How can a small protein grip a surface where greasy side chains lie among polar and charged ones, spread over strands and loops? It must cover the nonpolar patches while leaving no polar group buried without a partner. That is the problem posed by this target, a dirigent protein from a flowering plant (Mesangiospermae), or possibly one domain of it.

The target sequence: MAPFKTSFTILAAFFSLTFLTTIKSETLFARELSAPDQFGLKTEKMTHLRFYLHDIVTAQHPTAVPVAQAATTNTSSTSFGLVLVIDDPLTVGPDLNSTLVGRAQGMFVMSSQSEVSLTMMMNLVFTEGAYKGSTLSVLAQNLVLKNPRELAIVGGTGVFRFARGYIQLRTHTINMTTLNAIVKYDAYALHY

The starting design, a helical minibinder of 87 residues: MSERRKRIARNLGKILKDGGLLEAVPLKQVLLHGLLNGPLDSQERFLEALYRKAEDPDQKRAIERALKKVREAMASGRDIKDILAED

The predicted pose of the binder on its target:
């Protein structure tokens, strides 16, 4: 008598426990996290990055190329619809032979029918040094005729998770023999 | 074709060098694309639109130099690519 009642009770408890754990683990698309500061959201810091972007016209494969356009782009007074892809090296100093820190990868789009206006969409991908494996993401209007001009930082990865901020850019030099160009970037990233 | 494209890009750069337009590296690429692929009257209008937006006197001078080359090509009937490839 007692062994039978005990065995049934143990089996029922095991079944209930298994059923509950199965329900809890079946599908979990999302859950609310209760302690945001355990993900490093306590104190923000500002990181200043200075590096030099190189537009290399003389490479076997130039670092900026047009890839798409509208049927009307070539007759548009604003080049509306033109898309260029970029893959530009980033270095510590203005000399291309100085230490590589990453690449600017993305695109420029001629995005206005009425004005000459560019939209930049790129990642600053750090491939060497202290920030290797981290990125900053840029989505910004580029006011190319302004001096200086400013781009928005809209996110980041790695060290720069949750980043926001801005970049000031100014052309450093242009090599008159090659027309390769060097642009100084001063990025100010607010992150945790 | 690659060497001719490089020569055209170099000579466009010489035209633009004094004007701060070269500080706008994406704009250099757009100008090169348009001059290589678009009709000259469209490029004249593009450069005129740039001239109206530019506030810096050096930028205005560089745009005027580019306009002069485009208008020279239009007036002479010569291909702008040939004019830009000279030197």
């Amino acid at each position: 008598m007692a062994p039978f009642k005990t065995s049934f009770t143990i089996l029922a408890a095991f079944f209930s426990l298994t059923f509950l754990t199965t329900i809890k683990s079946e599908t979990l698309f999302a859950r609310e996290l209760s302690a945001p500061d355990q993900f490093g959201l306590k104190t923000e810091k500002m990181t200043h990055l200075r590096f030099y972007l190189h537009d290399i016209v003389t490479a076997q494969h130039p670092t900026a190329v047009p890839v798409a356009q509208a049927a009307t782009t070539n007759t548009s007074s604003t080049s509306f619809g033109l898309v260029l892809v970029i893959d530009d090296p980033l270095t510590v100093g203005p000399d291309l032979n100085s230490t590589l820190v990453g690449r600017a990868q993305g695109m420029f789009v001629m995005s206005s029918q009425s004005e000459v206006s560019l939209t930049m969409m790129m990642n600053l991908v750090f491939t060497e040094g202290a920030y290797k494996g981290s990125t900053l993401s840029v989505l910004a209007q580029n006011l190319v005729l302004k001096n200086p001009r400013e781009l928005a930082i809209v996110g980041g990865t790695g060290v720069f998770r949750f980043a926001r901020g801005y970049i000031q850019l100014r052309t450093h030099t242009i090599n008159m023999t090659t027309l390769n160009a060097i642009v100084k970037y001063d990025a100010y990233a607010l992150h945790y | 074709m690659s060497e001719r494209r490089k020569r055209i890009a170099r000579n466009l750069g010489k035209i633009l060098k004094d004007g701060g337009l070269l500080e706008a590296v994406p704009l250099k690429q757009v100008l090169l694309h348009g001059l290589l692929n678009g009709p000259l009257d469209s490029q004249e209008r593009f450069l005129e639109a740039l001239y109206r937006k530019a506030e810096d006197p050096d930028q205005k001078r560089a745009i005027e130099r580019a306009l002069k080359k485009v208008r020279e090509a239009m007036a002479s009937g010569r291909d702008i690519k040939d004019i830009l490839a000279e030197d």

Nothing here is measured at the bench; all structures and effects on binding are a model's predictions. Each trial mutates the binder that is the running best and is compared with it.

## Trial 1: G38L+R45I

G38 lies in a loop and R45 in helix 3; their partners are unknown, since the starting design cannot be placed reliably on the target. What does G38L+R45I do?

It scores below the start and is dropped. Its placement is also uncertain, so contacts offer no explanation.

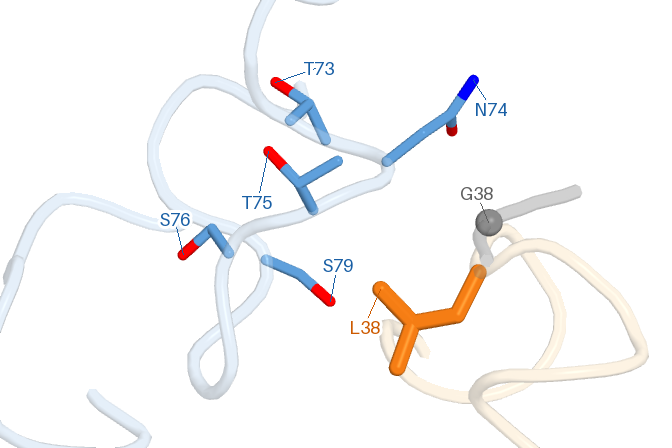
G38L near target T73, N74 and T75, with the old side chain gray, the new one orange and target residues blue. Dashes in these pictures mark polar contacts in a single prediction; some don't hold up in repeat predictions, and the text doesn't count them.

## Trial 2: L22F+L27K

L22F+L27K puts an aromatic ring in a loop and a positive charge in helix 2. How does exchanging these leucines fare?

The pair is predicted to be damaging. With no dependable structure, neither mutation can be singled out.

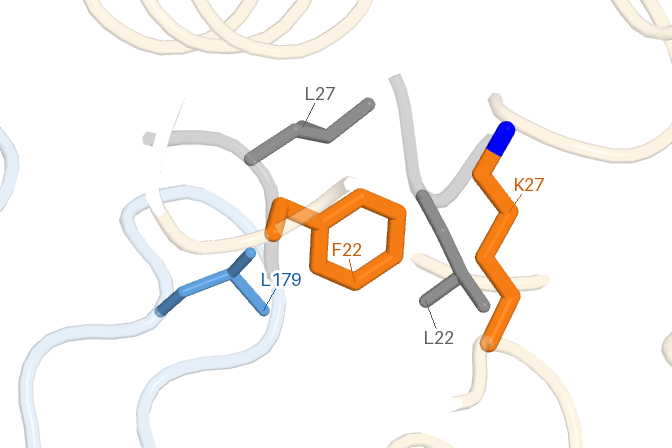
L22F+L27K near target L179, with the old binder overlaid on the new pose.

## Trial 3: E23R

What happens when E23R turns a negative loop residue positive?

The reversal is predicted to be tolerated, without a gain. The binding geometry stays unresolved, and the start remains the running best.

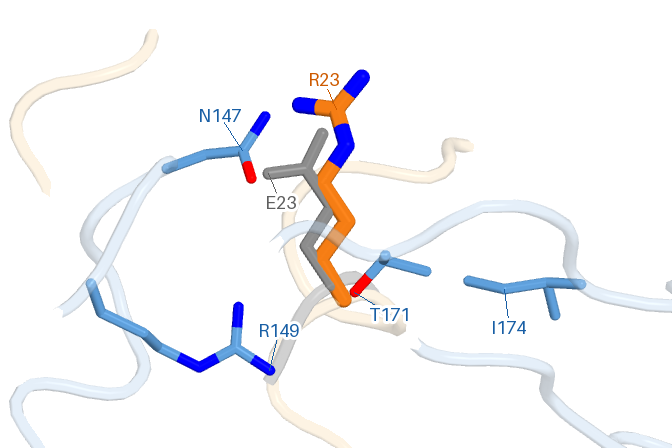
E23R near target N147, R149, T171 and I174.

## Trial 4: R45Q

R45Q removes a charge from helix 3 but keeps a polar side chain. Does that matter?

The variant scores about level with the start and is not kept. Its position on the target is still unclear.

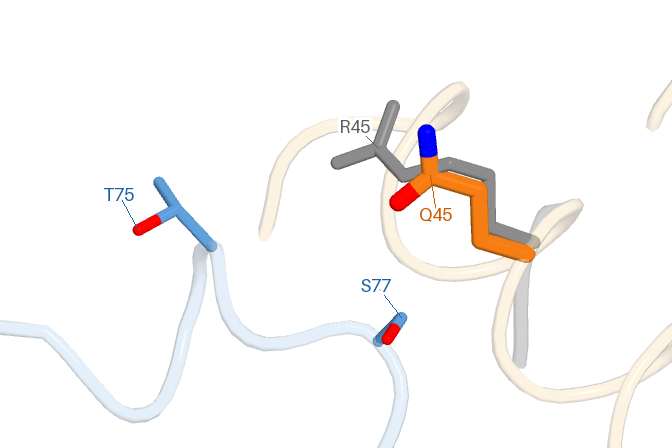
R45Q near target T75 and S77.

## Trial 5: F46I

Also in helix 3, F46I trades a ring for a smaller, branched side chain. Which is preferred?

Isoleucine is inferior by the score. Lost nonpolar surface may be responsible, but there are no trustworthy contacts to confirm this.

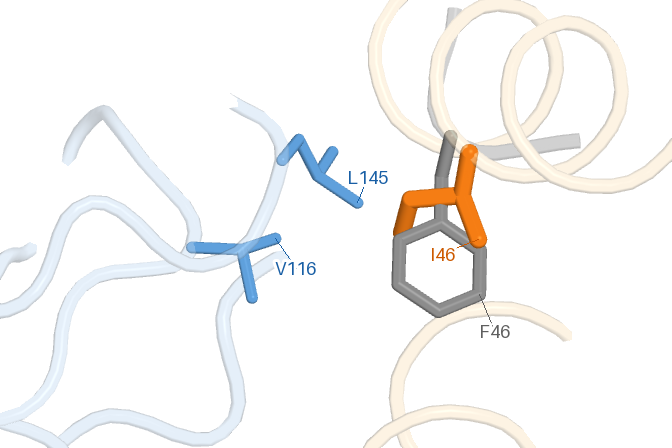
F46I near target V116 and L145, with the old binder overlaid on the new pose.

## Trial 6: A9L

A9, in helix 1, has no established partner. What follows when A9L enlarges it?

Predicted affinity is far higher, and this becomes the running best. The binder now has a defined position, with L9 against target V57 and L179. Leucine probably spans two nonpolar side chains that a methyl group cannot reach together.

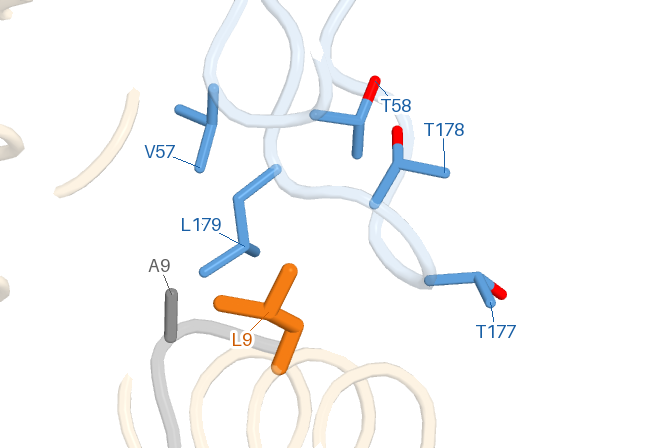
A9L with target V57 and L179.

## Trial 7: L16F+K53Q

L16, in helix 1, has no persistent target contact. K53, in helix 3, forms a salt bridge with target E115 and rests against V116 and L145. How does L16F+K53Q compare?

It is superior by the score, and both mutations are carried forward. F16 only grazes target M176, while Q53 lies against target E115 and V116 and hydrogen-bonds to the V116 backbone. Binder L22 shifts from target M176 to L179, and binder V30 gains target F108. The hydrogen bond may offset the lost salt bridge, though neither mutation is tested alone.

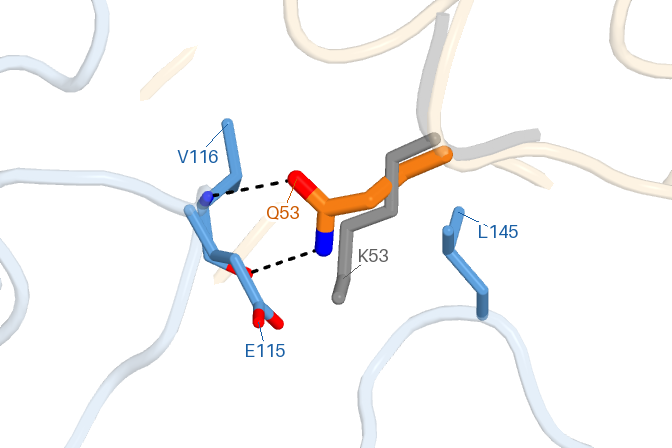
K53Q with target E115, V116 and L145.

## Trial 8: L32K+Q59F

L32, in helix 2, sits against target V57 and L179; Q59, in helix 4, brushes target L145. What comes of L32K+Q59F?

It scores far below the running best, and the binder can no longer be placed reliably. A charge in the nonpolar patch is a plausible cause, although Q59F may contribute.

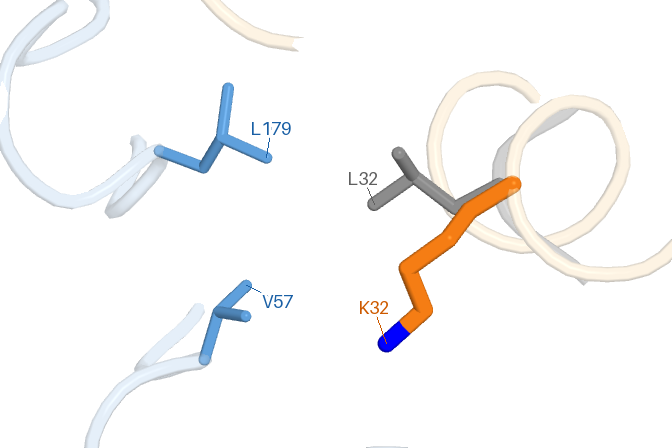
L32K with target V57 and L179.

## Trial 9: L27Y+H33T

In helix 2, L27 touches target V144, and H33 touches target P66 and L82. Does L27Y+H33T suit these surfaces?

The pair is predicted to be severely damaging. Y27 reaches more of the target, hydrogen-bonding to its backbone at L118 and N142, but T33 loses target L82, and other binder residues lose target F108, M110 and R149. The tyrosine may displace its neighbors, or the threonine may be too short.

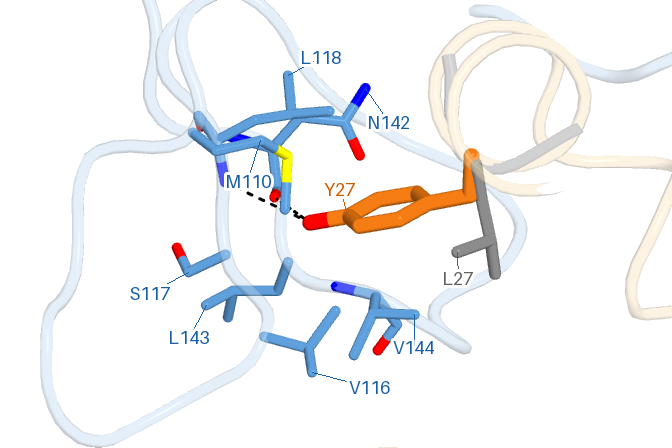
L27Y with target L118, N142 and V144.

## Trial 10: L50F

L50, in helix 3, nestles against target V116 and L145. What does the larger side chain of L50F bring?

Predicted affinity is lower. F50 keeps both partners, so the contacts do not explain the drop; perhaps a flat ring fits less comfortably than leucine.

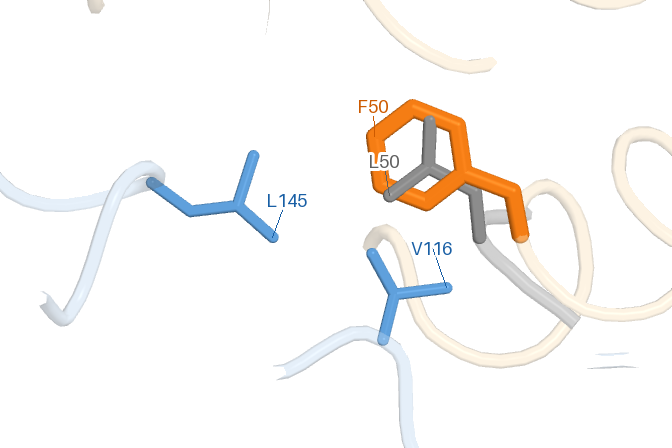
L50F with target V116 and L145.

## Trial 11: K28L+Q29R

In helix 2, K28 makes a salt bridge with target D55 and a hydrogen bond to the target's L179 backbone. Q29 hydrogen-bonds to D55 and touches target A64. What if K28L+Q29R moves the positive charge one position along?

The result is far inferior by the score. R29 takes over the salt bridge, but L28 merely skims target I174 and L179, and the original hydrogen bonds are gone. Charge alone apparently cannot replace that arrangement.

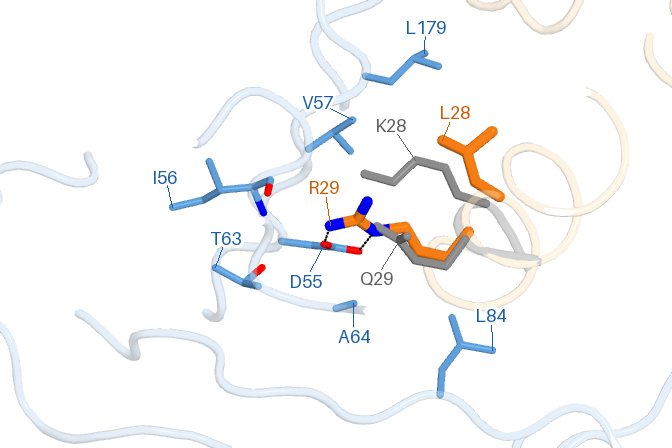
K28L+Q29R with target D55, V57, A64 and L179.

## Trial 12: A49N+L50W

In helix 3, A49 lightly contacts target S77 and V116, while L50 meets target V116 and L145. Where does A49N+L50W rank?

It scores far below the running best. N49 hydrogen-bonds to target S77 and the S114 backbone, but W50 loses V116, and helix 2 loses target F108 and M120. Given L50F, excess bulk at position 50 is a reasonable suspect, though A49N is not cleared.

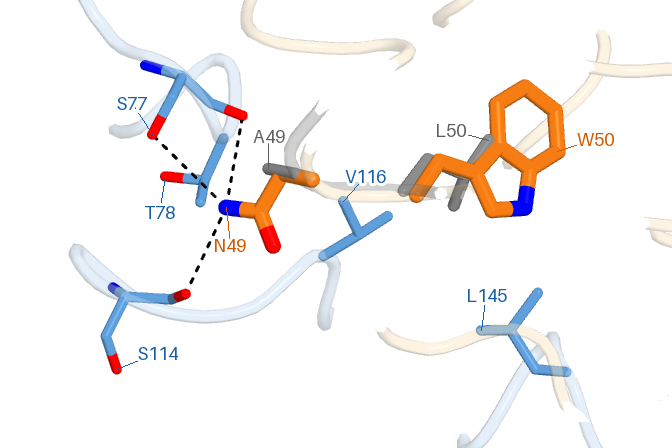
A49N+L50W with target S77, S114, V116 and L145.

## Trial 13: L9A

L9 links helix 1 to target V57 and L179. With F16 and Q53 now in the binder, what does L9A do?

It is predicted to be damaging. A9 retains L179 but loses V57, supporting the idea that leucine's reach matters.

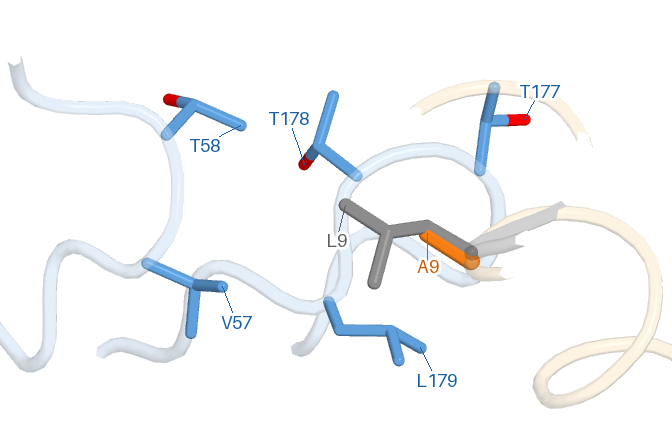
L9A with target V57 and L179.

## Trial 14: G13L+Q53F

G13, in helix 1, is just within reach of target M176 and L179. Q53 contacts target E115 and V116, bonding to the latter's backbone. How does the more hydrophobic G13L+Q53F fare?

Predicted affinity is much lower. L13 settles against M176 and L179, but binder L9 loses target V57 and binder R10 loses its backbone hydrogen bond with target T177. F53 keeps only E115. Leucine may wedge helix 1 away, and phenylalanine cannot supply glutamine's hydrogen bond; either could hurt.

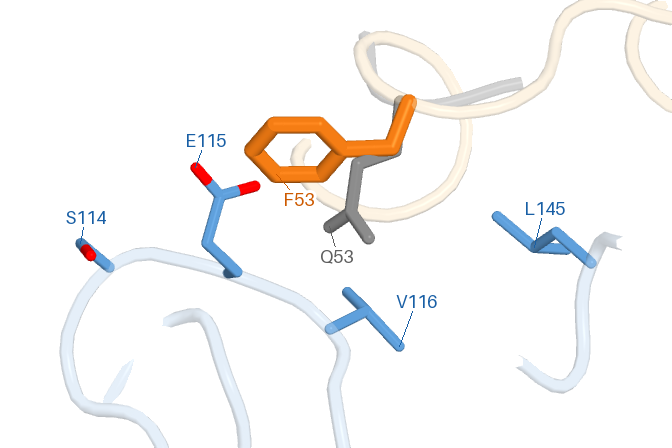
Q53F with target E115 and V116.

## Trial 15: A24N+G34I

A24, in a loop, lies against target V144 and R149, while G34, in helix 2, has no lasting partner. What is the effect of A24N+G34I?

The pair is predicted to be advantageous and becomes the running best. N24 keeps both contacts and adds hydrogen bonds to target N142 and the backbone of L143, V144 and K146. Binder E23 gains one to target N147, while I34 only brushes target S79. Asparagine's amide, both donor and acceptor, seems well matched to this target loop, though its contribution is not isolated.

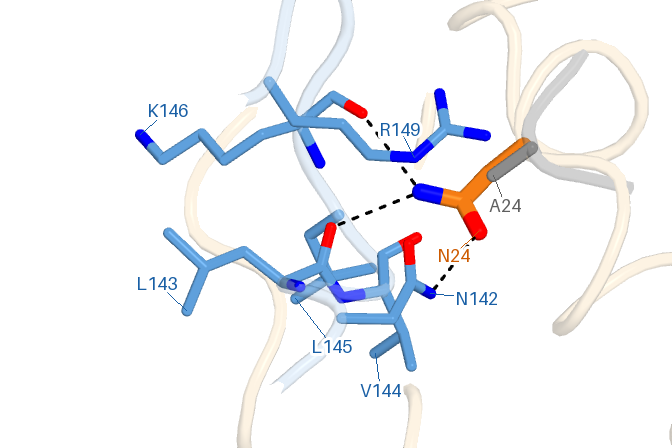
A24N with target N142, L143, V144 and K146.

## Trial 16: R10N+L22F

R10, in helix 1, touches target T177 and shares a backbone-to-backbone hydrogen bond with it. Loop residue L22 meets target L179. What does R10N+L22F change?

Predicted affinity is about the same, so the running best stands. N10 preserves the hydrogen bond, which uses no side-chain atoms. F22 adds target M176, perhaps offset by contacts lost elsewhere with target I174 and L82.

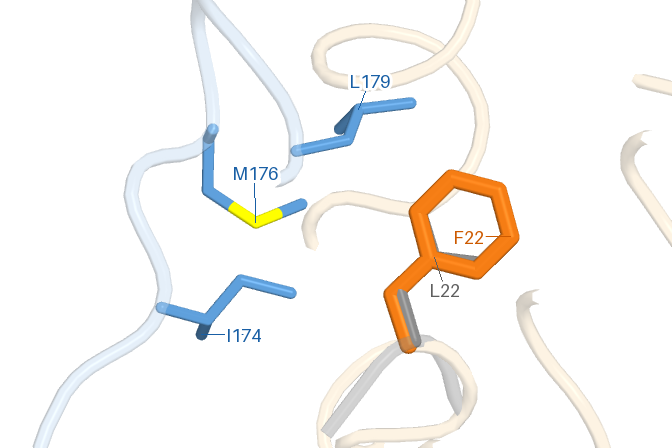
L22F with target I174, M176 and L179.

## What this target wants

The best design overall comes from trial 15 and carries A9L+L16F+A24N+G34I+K53Q. It scores far above the start, and its interface is predicted with confidence.

Its sequence: MSERRKRILRNLGKIFKDGGLLENVPLKQVLLHILLNGPLDSQERFLEALYRQAEDPDQKRAIERALKKVREAMASGRDIKDILAED

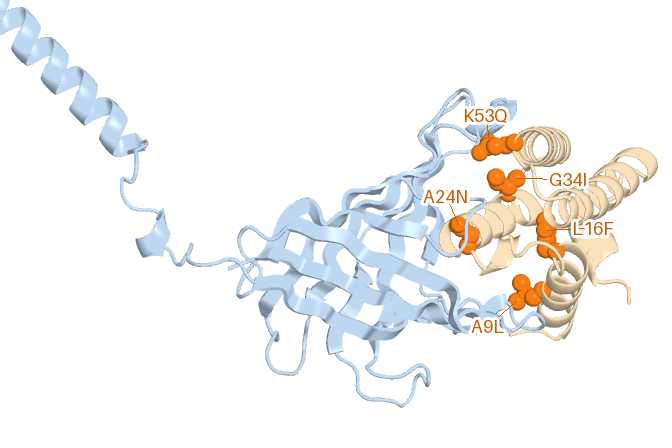
The final complex, with the target pale blue, the binder pale orange and side chains that differ from the start as orange spheres.

The predictions favor leucine on the nonpolar patches: at binder position 9, and probably 32, against target V57, and at position 50 against target V116 and L145. Binder P26 covers target F108, L118 and M120, while binder F46, preferred over isoleucine, meets target M110 and V116.

Between these patches, the favored designs place polar groups precisely: binder K28 and Q29 at target D55, N24 along the target loop from N142 to K146, and Q53 at the target's V116 backbone. These preferences are less certain because they rest on paired mutations.

The predictions argue against aromatic rings at binder position 50 and, more tentatively, against a charge at 32, added bulk at 13 or 27, and phenylalanine at 53. They tend to favor new contacts that leave the rest of the interface largely in place.